Mutational analysis of a minibinder designed against CheW

The target was the purine-binding chemotaxis protein CheW from Bacillaceae, an adaptor that couples chemoreceptors to the kinase CheA.

Target sequence: MADVTTDYIKSIVFQLNDEEYAMPVDLVGSIERMMHITRIPGAPSFVKGVLNLRGVVTPILDLRERFGFDEQEETDSTRTIIIHHNNMDVGLIVDAAYDVIDIPKEKIEPAPEVVGSVQIEYIDGVAKLDDRLLILLNIDKILANESITNLSEAKG

The starting design was a three-helix minibinder of 65 residues: GREELAEFFREYDEDEELNPDGITLREILEALRRLFDYMGSEEALEFLELFEEILEEIEEEEEEQ

This is the structural model for those sequences.
């Protein structure tokens, strides 16, 4: 039986604020062109709304707003990455999503204190491949490490 | 806040059988609850409580017809 090595991570490459990021492809259910998003008045500001993706109502977050970037206009490159996490789907709006690559684990280094525009606490590491610098985002930390409250602690 | 969300619900729900997206308000509530329970933000959970309260009020009004 062919043994699939675990010494690299197959990853989706996407763009935020002119920088390249990556996340494990295992988290990604699909990458969609922008669809109409139903806005929900009064929802927290990071929630763009919801949409129906093949029968699954999916909340949509705007990563550019989540990270406090300047308002970005939708372009032909704008995409929604649908991730699957803890039996829920959530969509993440990014400036572009265009590549699947294998990142050797040995090339993943700890993030320097200053890298990209995203806070280091959300970064698993960086990898330099073929003249590209890829910033590996930890989507679980982004979703679970909401600055308003900390769910990992027991309620008082 | 509350009045704006209640108006949204009535406009949204009136096209339920002809809703082009096929999304019900109950499905929206369930999807947001799964996300917000994970995140645990007090603001998000307060929003869910309001959402559900208004939805129940509208459903009661329809039943009294």
């Amino acid at each position: 039986m062919a043994d699939v090595t675990t010494d690299y991570i197959k990853s989706i490459v996407f763009q935020l604020n002119d920088e390249e990021y990556a996340m494990p492809v295992d988290l990604v259910g699909s990458i969609e062109r922008m669809m109409h998003i139903t806005r929900i008045p009064g929802a927290p500001s990071f929630v763009k709304g919801v949409l129906n993706l093949r029968g699954v109502v999916t909340p949509i977050l705007d990563l550019r707003e989540r990270f406090g970037f300047d308002e970005q206009e939708e372009t032909d490159s704008t995409r929604t990455i649908i991730i699957h996490h803890n039996n829920m789907d959530v969509g993440l709006i990014v400036d572009a999503a265009y590549d699947v690559i294998d990142i050797p684990k040995e090339k993943i280094e700890p993030a320097p204190e200053v890298v990209g525009s995203v806070q280091i606490e959300y970064i698993d590491g960086v990898a330099k491949l073929d003249d590209r610098l890829l910033i590996l985002l930890n989507i679980d930390k982004i979703l679970a490490n909401e600055s308003i409250t900390n769910l990992s602690e027991a309620k008082g | 806040g509350r009045e704006e969300l209640a108006e949204f619900f009535r406009e949204y729900d009136e096209d339920e059988e002809l809703n082009p997206d096929g999304i019900t308000l109950r499905e929206i509530l369930e999807a947001l609850r799964r996300l917000f329970d994970y995140m645990g933000s007090e603001e998000a959970l307060e929003f869910l409580e309001l959402f559900e309260e208004i939805l129940e009020e509208i459903e009661e009004e329809e039943e009294e017809q």

The site on CheW comprised a loop running from H36 to V47, strand residues including V50, V57, P59, L61 and M88, and the region around L143. Each candidate was made from the incumbent, the best design up to that point, and compared with it. Mutations always refer to the binder, and CheW residues are identified as such. All structures, and every gain, loss or absence of change described here, were estimated by computation rather than measured.

(1) L32->R + R34->F + M39->E made the modelled interface deteriorate sharply, and no reliable pose was obtained. In helix 2, L32 had rested against target P59 and M39 against target F46, while R34 only grazed the site. Placing charges against these nonpolar surfaces was the likely cause, although the mutations were not separated.

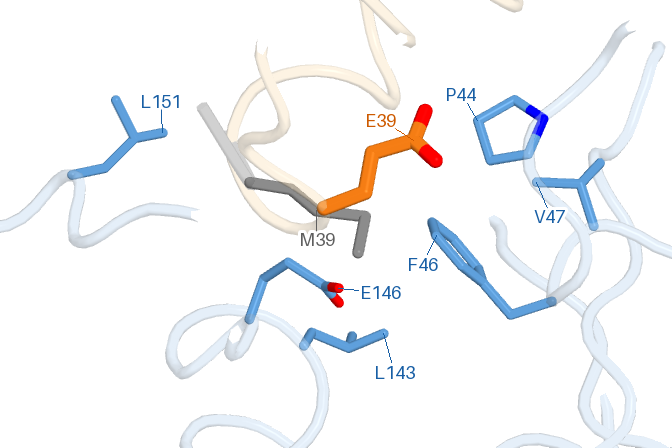
M39->E laid onto the earlier pose near target F46, V47 and L143, with the old side chain gray, the new one orange and target residues blue. Dashes in these pictures mark polar contacts in a single prediction; some don't hold up in repeat predictions, and the text doesn't count them.

(2) F8->I + F47->L ranked worse, and the pose shifted. In helix 1, I8 kept the contact with target P41 but lost target T38. In helix 3, F47 had covered target I40, G42, A43 and P44, whereas L47 made no persistent contact. A broad aromatic ring probably fitted this loop better than a smaller, branched side chain.

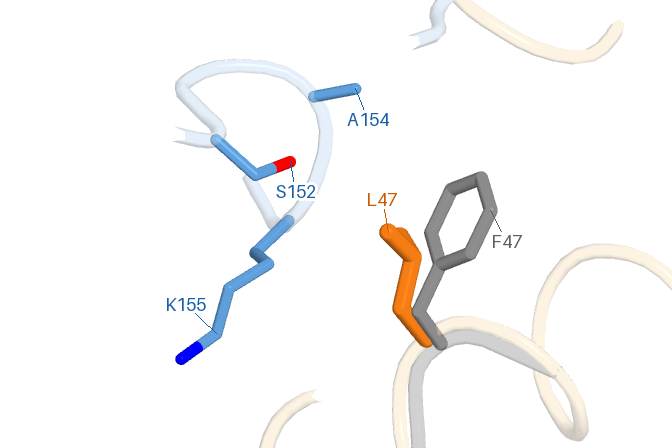
F47->L, with the old binder laid onto the new pose, near target S152, A154 and K155.

(3) G22->E + E43->Y was predicted to be neutral and was not retained. Loop position 22 lost a glancing contact with target N52, while Y43 in helix 3 settled against target P44, which the glutamate had only brushed. The added ring contact brought no net benefit in this pairing.

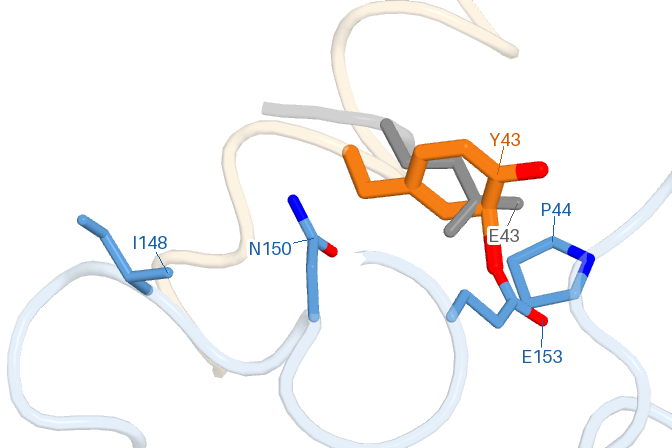
E43->Y beside target P44, I148 and N150.

(4) With E42->R + A44->G the modelled interface improved, and this candidate became the incumbent. Both positions lay in helix 3: residue 42 had no stable target contact in either form, and residue 44 remained barely within reach of target P44. Elsewhere, binder L35 lost its contact with target M88. The contacts did not explain the gain.

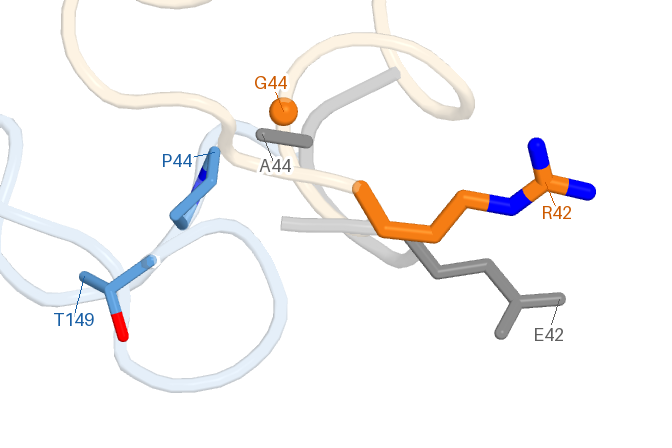
E42->R + A44->G near target P44 and T149.

(5) L35->A + S41->V was predicted to weaken binding. L35, in helix 2, had lain against target P59 and V90, which alanine could scarcely reach. In the following loop, V41 acquired contacts with target F46 and T149 that serine had lacked. These presumably failed to compensate for the space left by the leucine.

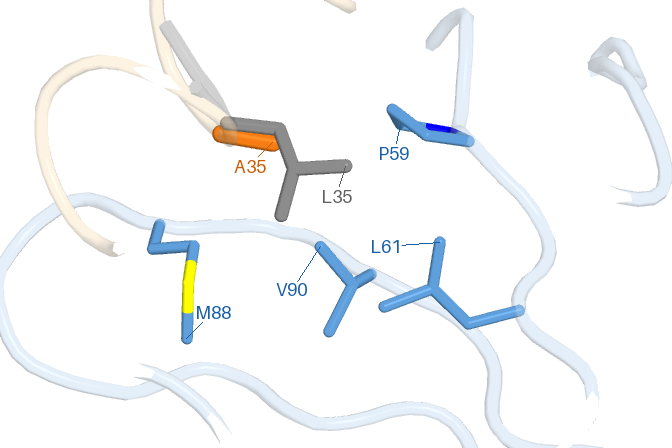
L35->A facing target P59, L61, M88 and V90.

(6) Y38->N + I58->V was computed to be favorable and replaced the incumbent. Y38, in helix 2, had contacted target H85, N86, M88 and L143 and hydrogen-bonded to target D140. The smaller N38 lay against target N86 and hydrogen-bonded to its backbone, while binder L35 regained target M88 and binder F51 engaged target I40. Position 58, in helix 3, stayed clear of CheW. A compact amide may have let the helices seat better, though its effect was not isolated.

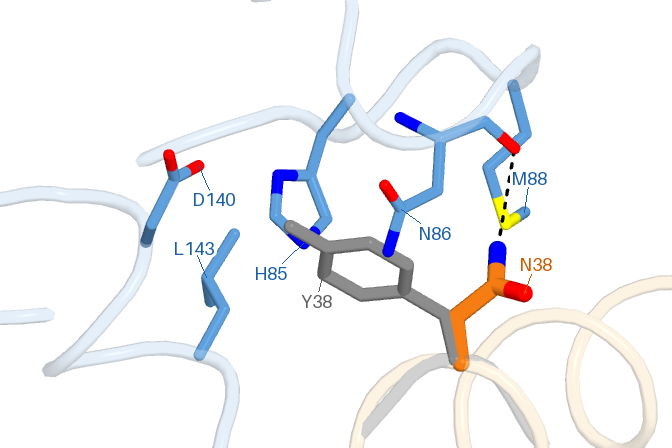
Y38->N among target H85, N86, M88, D140 and L143.

(7) L5->R + P20->Y was predicted to be deleterious. L5, in helix 1, had grazed target P41, and P20 had rested on target H36; neither replacement held a contact. Binder F51 also lost target I40. Because proline restricts the backbone, its removal may have loosened the loop between the first two helices.

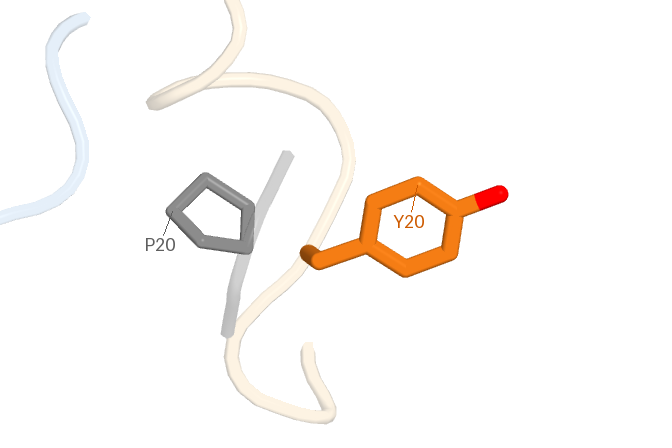
P20->Y, with the old binder laid onto the new pose and no target residue near enough to be drawn.

(8) L35->Y + F51->G ranked far worse. Y35 preserved the leucine's contacts with target P59, L61, M88 and V90 and extended to target F46, but G51, in helix 3, had no side chain to offer target I40. Glycine could also have destabilized the helix, and tyrosine could have crowded its nonpolar surroundings. The wider reach at position 35 did not rescue the pair.

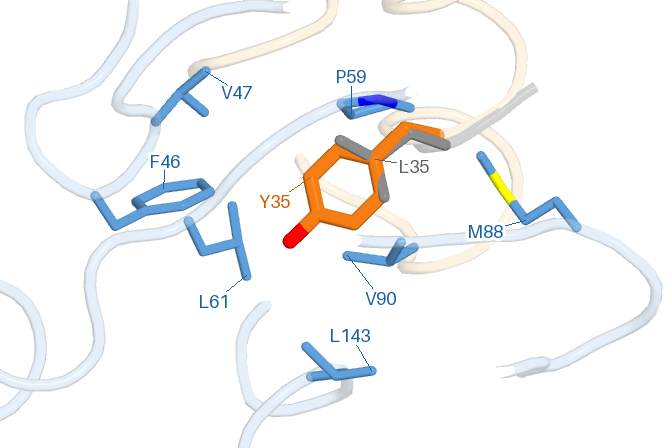
L35->Y among target F46, P59, L61, M88 and V90.

(9) F8->L + D21->N was computed to be unfavorable. L8 still met target P41, and N21 replaced a marginal loop contact with hydrogen bonds to target T38 and the backbone of target H36. However, binder L32 lost target V50 and binder F36 lost target F46. Hydrogen bonds that compete with water may have been poor compensation for lost nonpolar packing and a smaller residue at position 8.

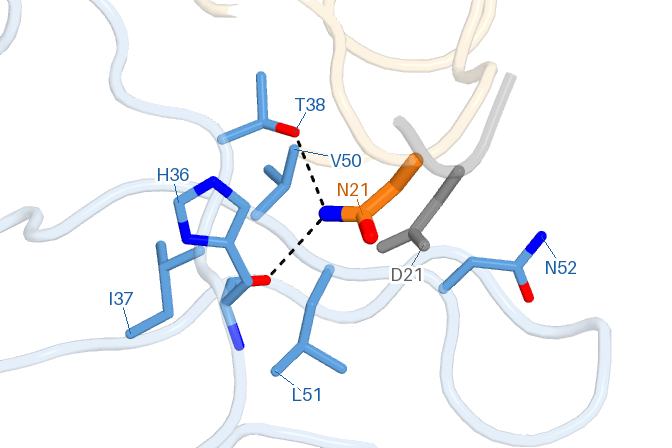
D21->N near target H36, T38 and N52.

(10) For L18->H + E27->I + L32->R the modelled interface deteriorated severely, leaving no dependable pose. Loop residue L18 had been peripheral, whereas in helix 2 E27 had leaned on target V57 and L32 on target V50. The mutation shared with candidate 1 was L32->R, suggesting that this nonpolar patch could not accommodate arginine.

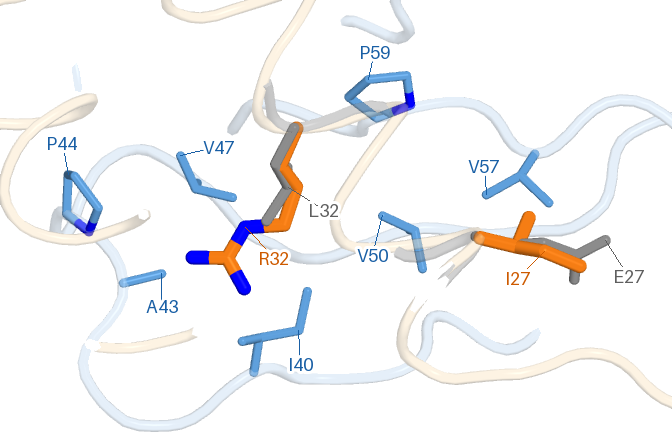
L32->R + E27->I laid onto the earlier pose near target I40, V50, V57 and P59.

(11) L18->R + S41->D left the ranking essentially unchanged, and the incumbent stood. R18 gave up the leucine's faint contacts with target H36 and T38, and D41 only skimmed target P44, F46 and N145. Charge appeared tolerable at these loop positions, plausibly because both could remain exposed to solvent.

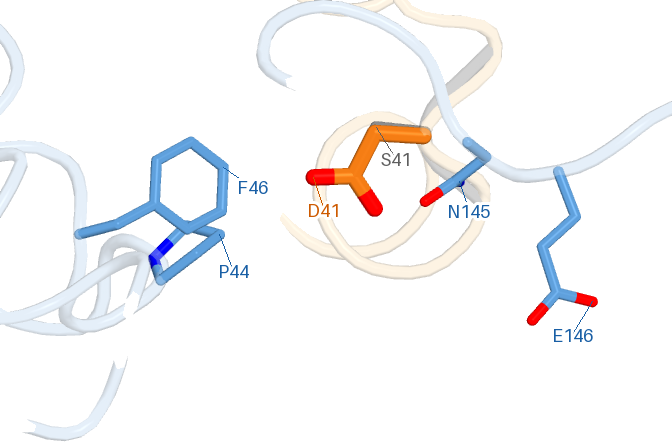
S41->D near target P44, F46 and N145.

(12) E4->D + I28->V was predicted to be neutral and was not adopted. The shorter D4, in helix 1, no longer reached target P41, but V28, in helix 2, maintained the isoleucine's contacts with target I40 and V50. Valine retained the branched, nonpolar character that this surface seemed to suit.

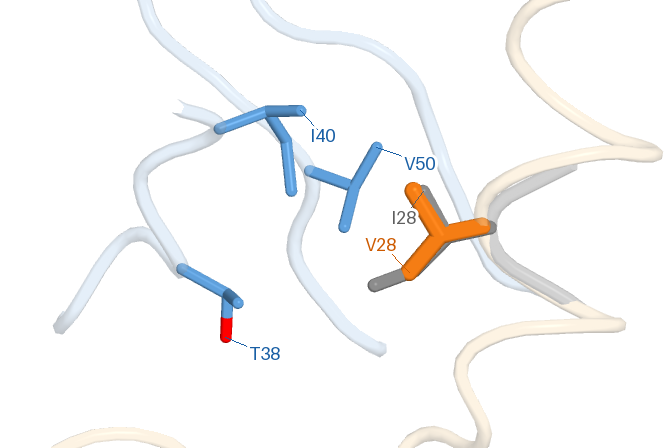
I28->V facing target T38, I40 and V50.

(13) Y12->P + R34->E + S41->L ranked worse. P12 lost the tyrosine's contact with target T38 and introduced a helix-disrupting residue into helix 1. E34 stayed against target M88 but lacked the arginine's hydrogen bond to the backbone of target N87, which a carboxylate cannot donate. L41 gained target P44 and F46, apparently too little to offset the losses.

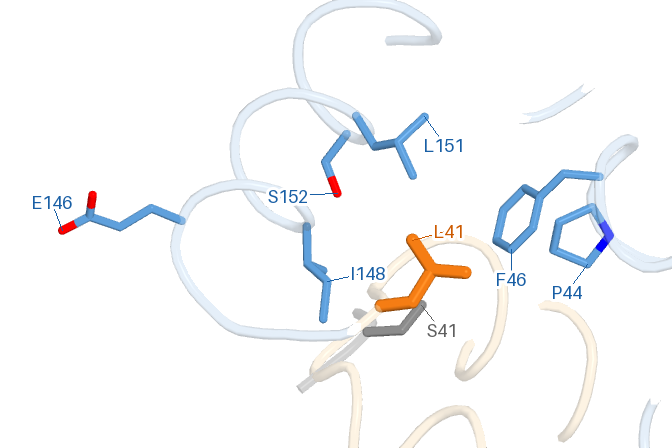
S41->L beside target P44, F46 and I148.

(14) I23->V + F36->T was predicted to weaken binding greatly. Loop residue I23 had spanned target V50, L51, N52 and V57, of which valine retained only N52 and V57. F36, in helix 2, had covered target P44, F46 and V47, whereas threonine made no lasting contact. Both mutations withdrew nonpolar surface from the interface, and either could have dominated.

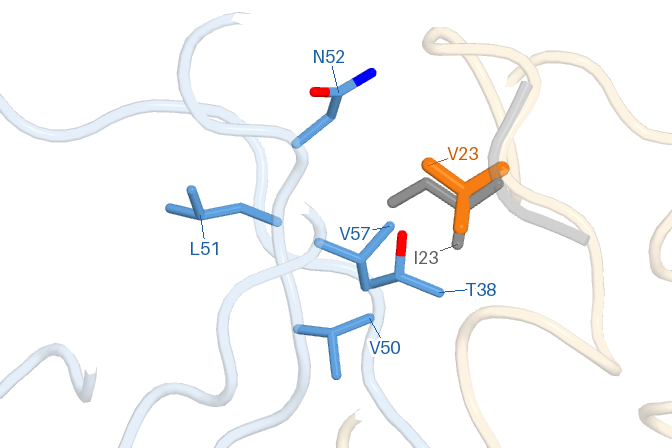
I23->V near target V50, L51, N52 and V57.

(15) L32->D + L35->R was computed to be highly unfavorable, and the binder could not be placed with confidence. L32 had contacted target V50, and L35 had nestled among target P59, L61, M88 and V90. Burying charges there would have removed their water without supplying a partner. Every candidate with a charge at position 32, of either sign, had now lost its pose.

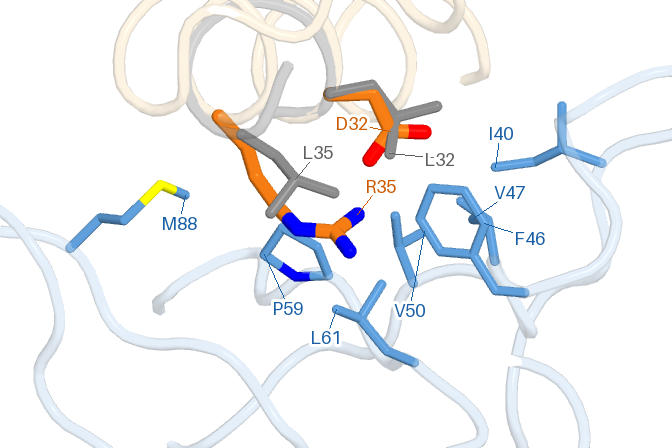
L32->D + L35->R laid onto the earlier pose near target V50, P59, L61 and M88.

(16) L5->A + A31->V + F36->H ranked much worse. A5 lost a slight contact with target P41, and V31, in helix 2, added target P59 to the alanine's contact with target V57. Histidine at binder position 36 merely grazed target P44 and V47. Together with candidate 14, this suggested that the position needed a large hydrophobic side chain, for which a polar ring was no substitute.

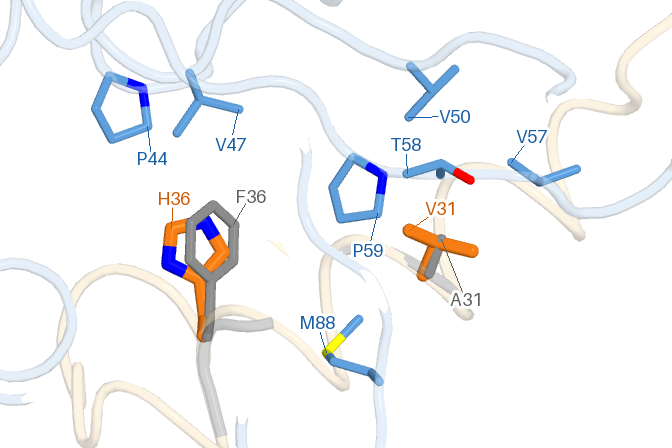
A31->V + F36->H near target P44, V47, V57 and P59.

(17) E4->H + I23->L + L35->A was predicted to be deleterious. H4 made only weak contact with target P41. L23, like valine earlier, lost target V50 and L51, implying that the shape of isoleucine mattered as well as its size. A35 kept target M88 but no longer engaged target P59, L61 or V90, again probably leaving that surface underfilled.

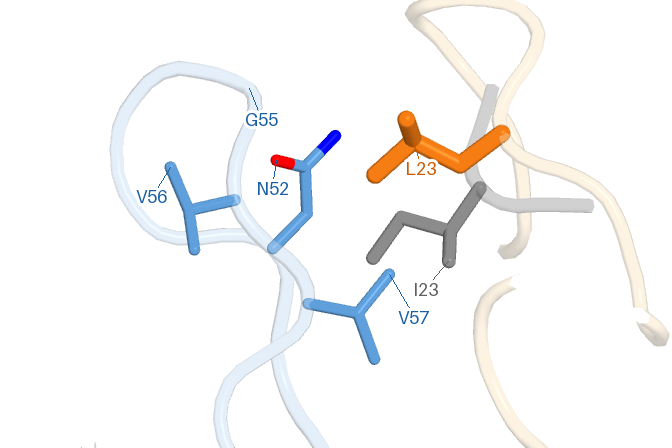
I23->L, with the old binder laid onto the new pose, near target N52, G55 and V57.

(18) F8->W + D13->Q + S41->H was predicted to strengthen binding and became the incumbent. W8 presented a larger ring to target P41, and H41 lay against target P44 and F46, where serine had made no steady contact. Position 13, in helix 1, remained away from CheW, and binder E43 and F47 lost target P44. Rings stack well against proline, which may explain the gain, but no single mutation could be credited.

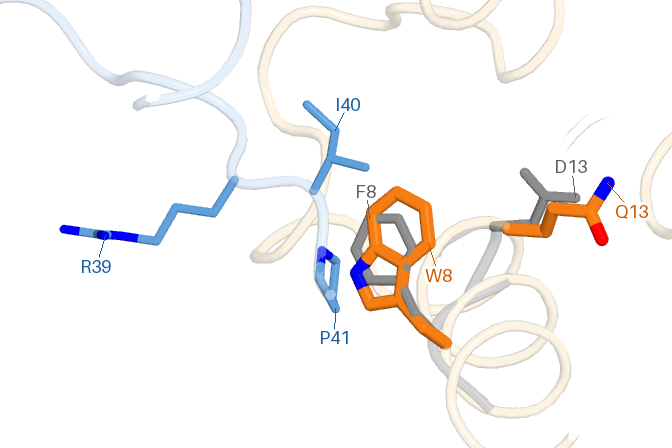
F8->W + D13->Q near target R39, I40 and P41.

(19) E4->I + R34->Q had no appreciable predicted effect and was not retained. Position 4 lacked a stable target contact in either form. Q34 preserved the contact with target M88 and hydrogen-bonded to the backbone of target N87, suggesting that a neutral amide could stand in for arginine.

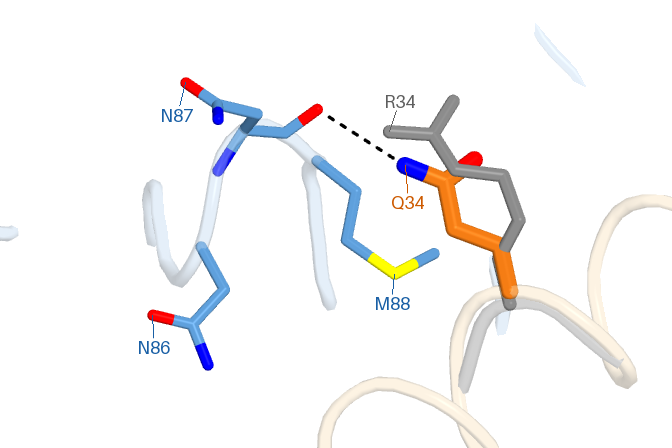
R34->Q beside target N86, N87 and M88.

The best design overall was candidate 18, carrying F8->W + D13->Q + Y38->N + S41->H + E42->R + A44->G + I58->V. It ranked far better than the starting design, and its interface was predicted with confidence.

Final sequence: GREELAEWFREYQEDEELNPDGITLREILEALRRLFDNMGHREGLEFLELFEEILEEVEEEEEEQ

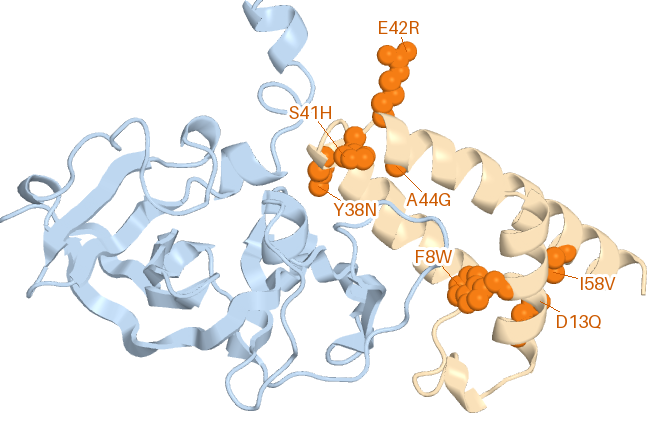
The final complex, with the target pale blue, the binder pale orange and side chains differing from the start shown as orange spheres.

Taken together, the predictions favored a nonpolar face on helix 2, although mutations were always combined and individual preferences remained inferences. That face placed I28 and L32 against target I40 and V50, L35 against target P59 and M88, F36 against target P44 and V47, and M39 against target F46 and L143. Loop residue I23 extended it across the target strands at V50 and V57. Around it, the favored design set rings against the proline-containing loop of CheW: W8 on target P41, H41 on target P44 and F46, F47 along target I40 to A43, and F51 on target I40. Near target N86 and N87, it used polar residues able to donate hydrogen bonds, namely asparagine at position 38 and arginine at 34, where glutamine served about equally well.

The predictions argued most strongly against charge at binder position 32 and against combinations that charged L35, made F36 polar or stripped away the ring of F51. They also disfavored candidates that shortened or reshaped I23, reduced L35 to alanine, replaced F8 or F47 with aliphatic residues, removed P20 or put proline into helix 1. Positions 4, 18, 22 and 43 appeared more permissive, and position 28 accepted valine. Added peripheral contacts did not compensate in candidates that gave up the central hydrophobic packing.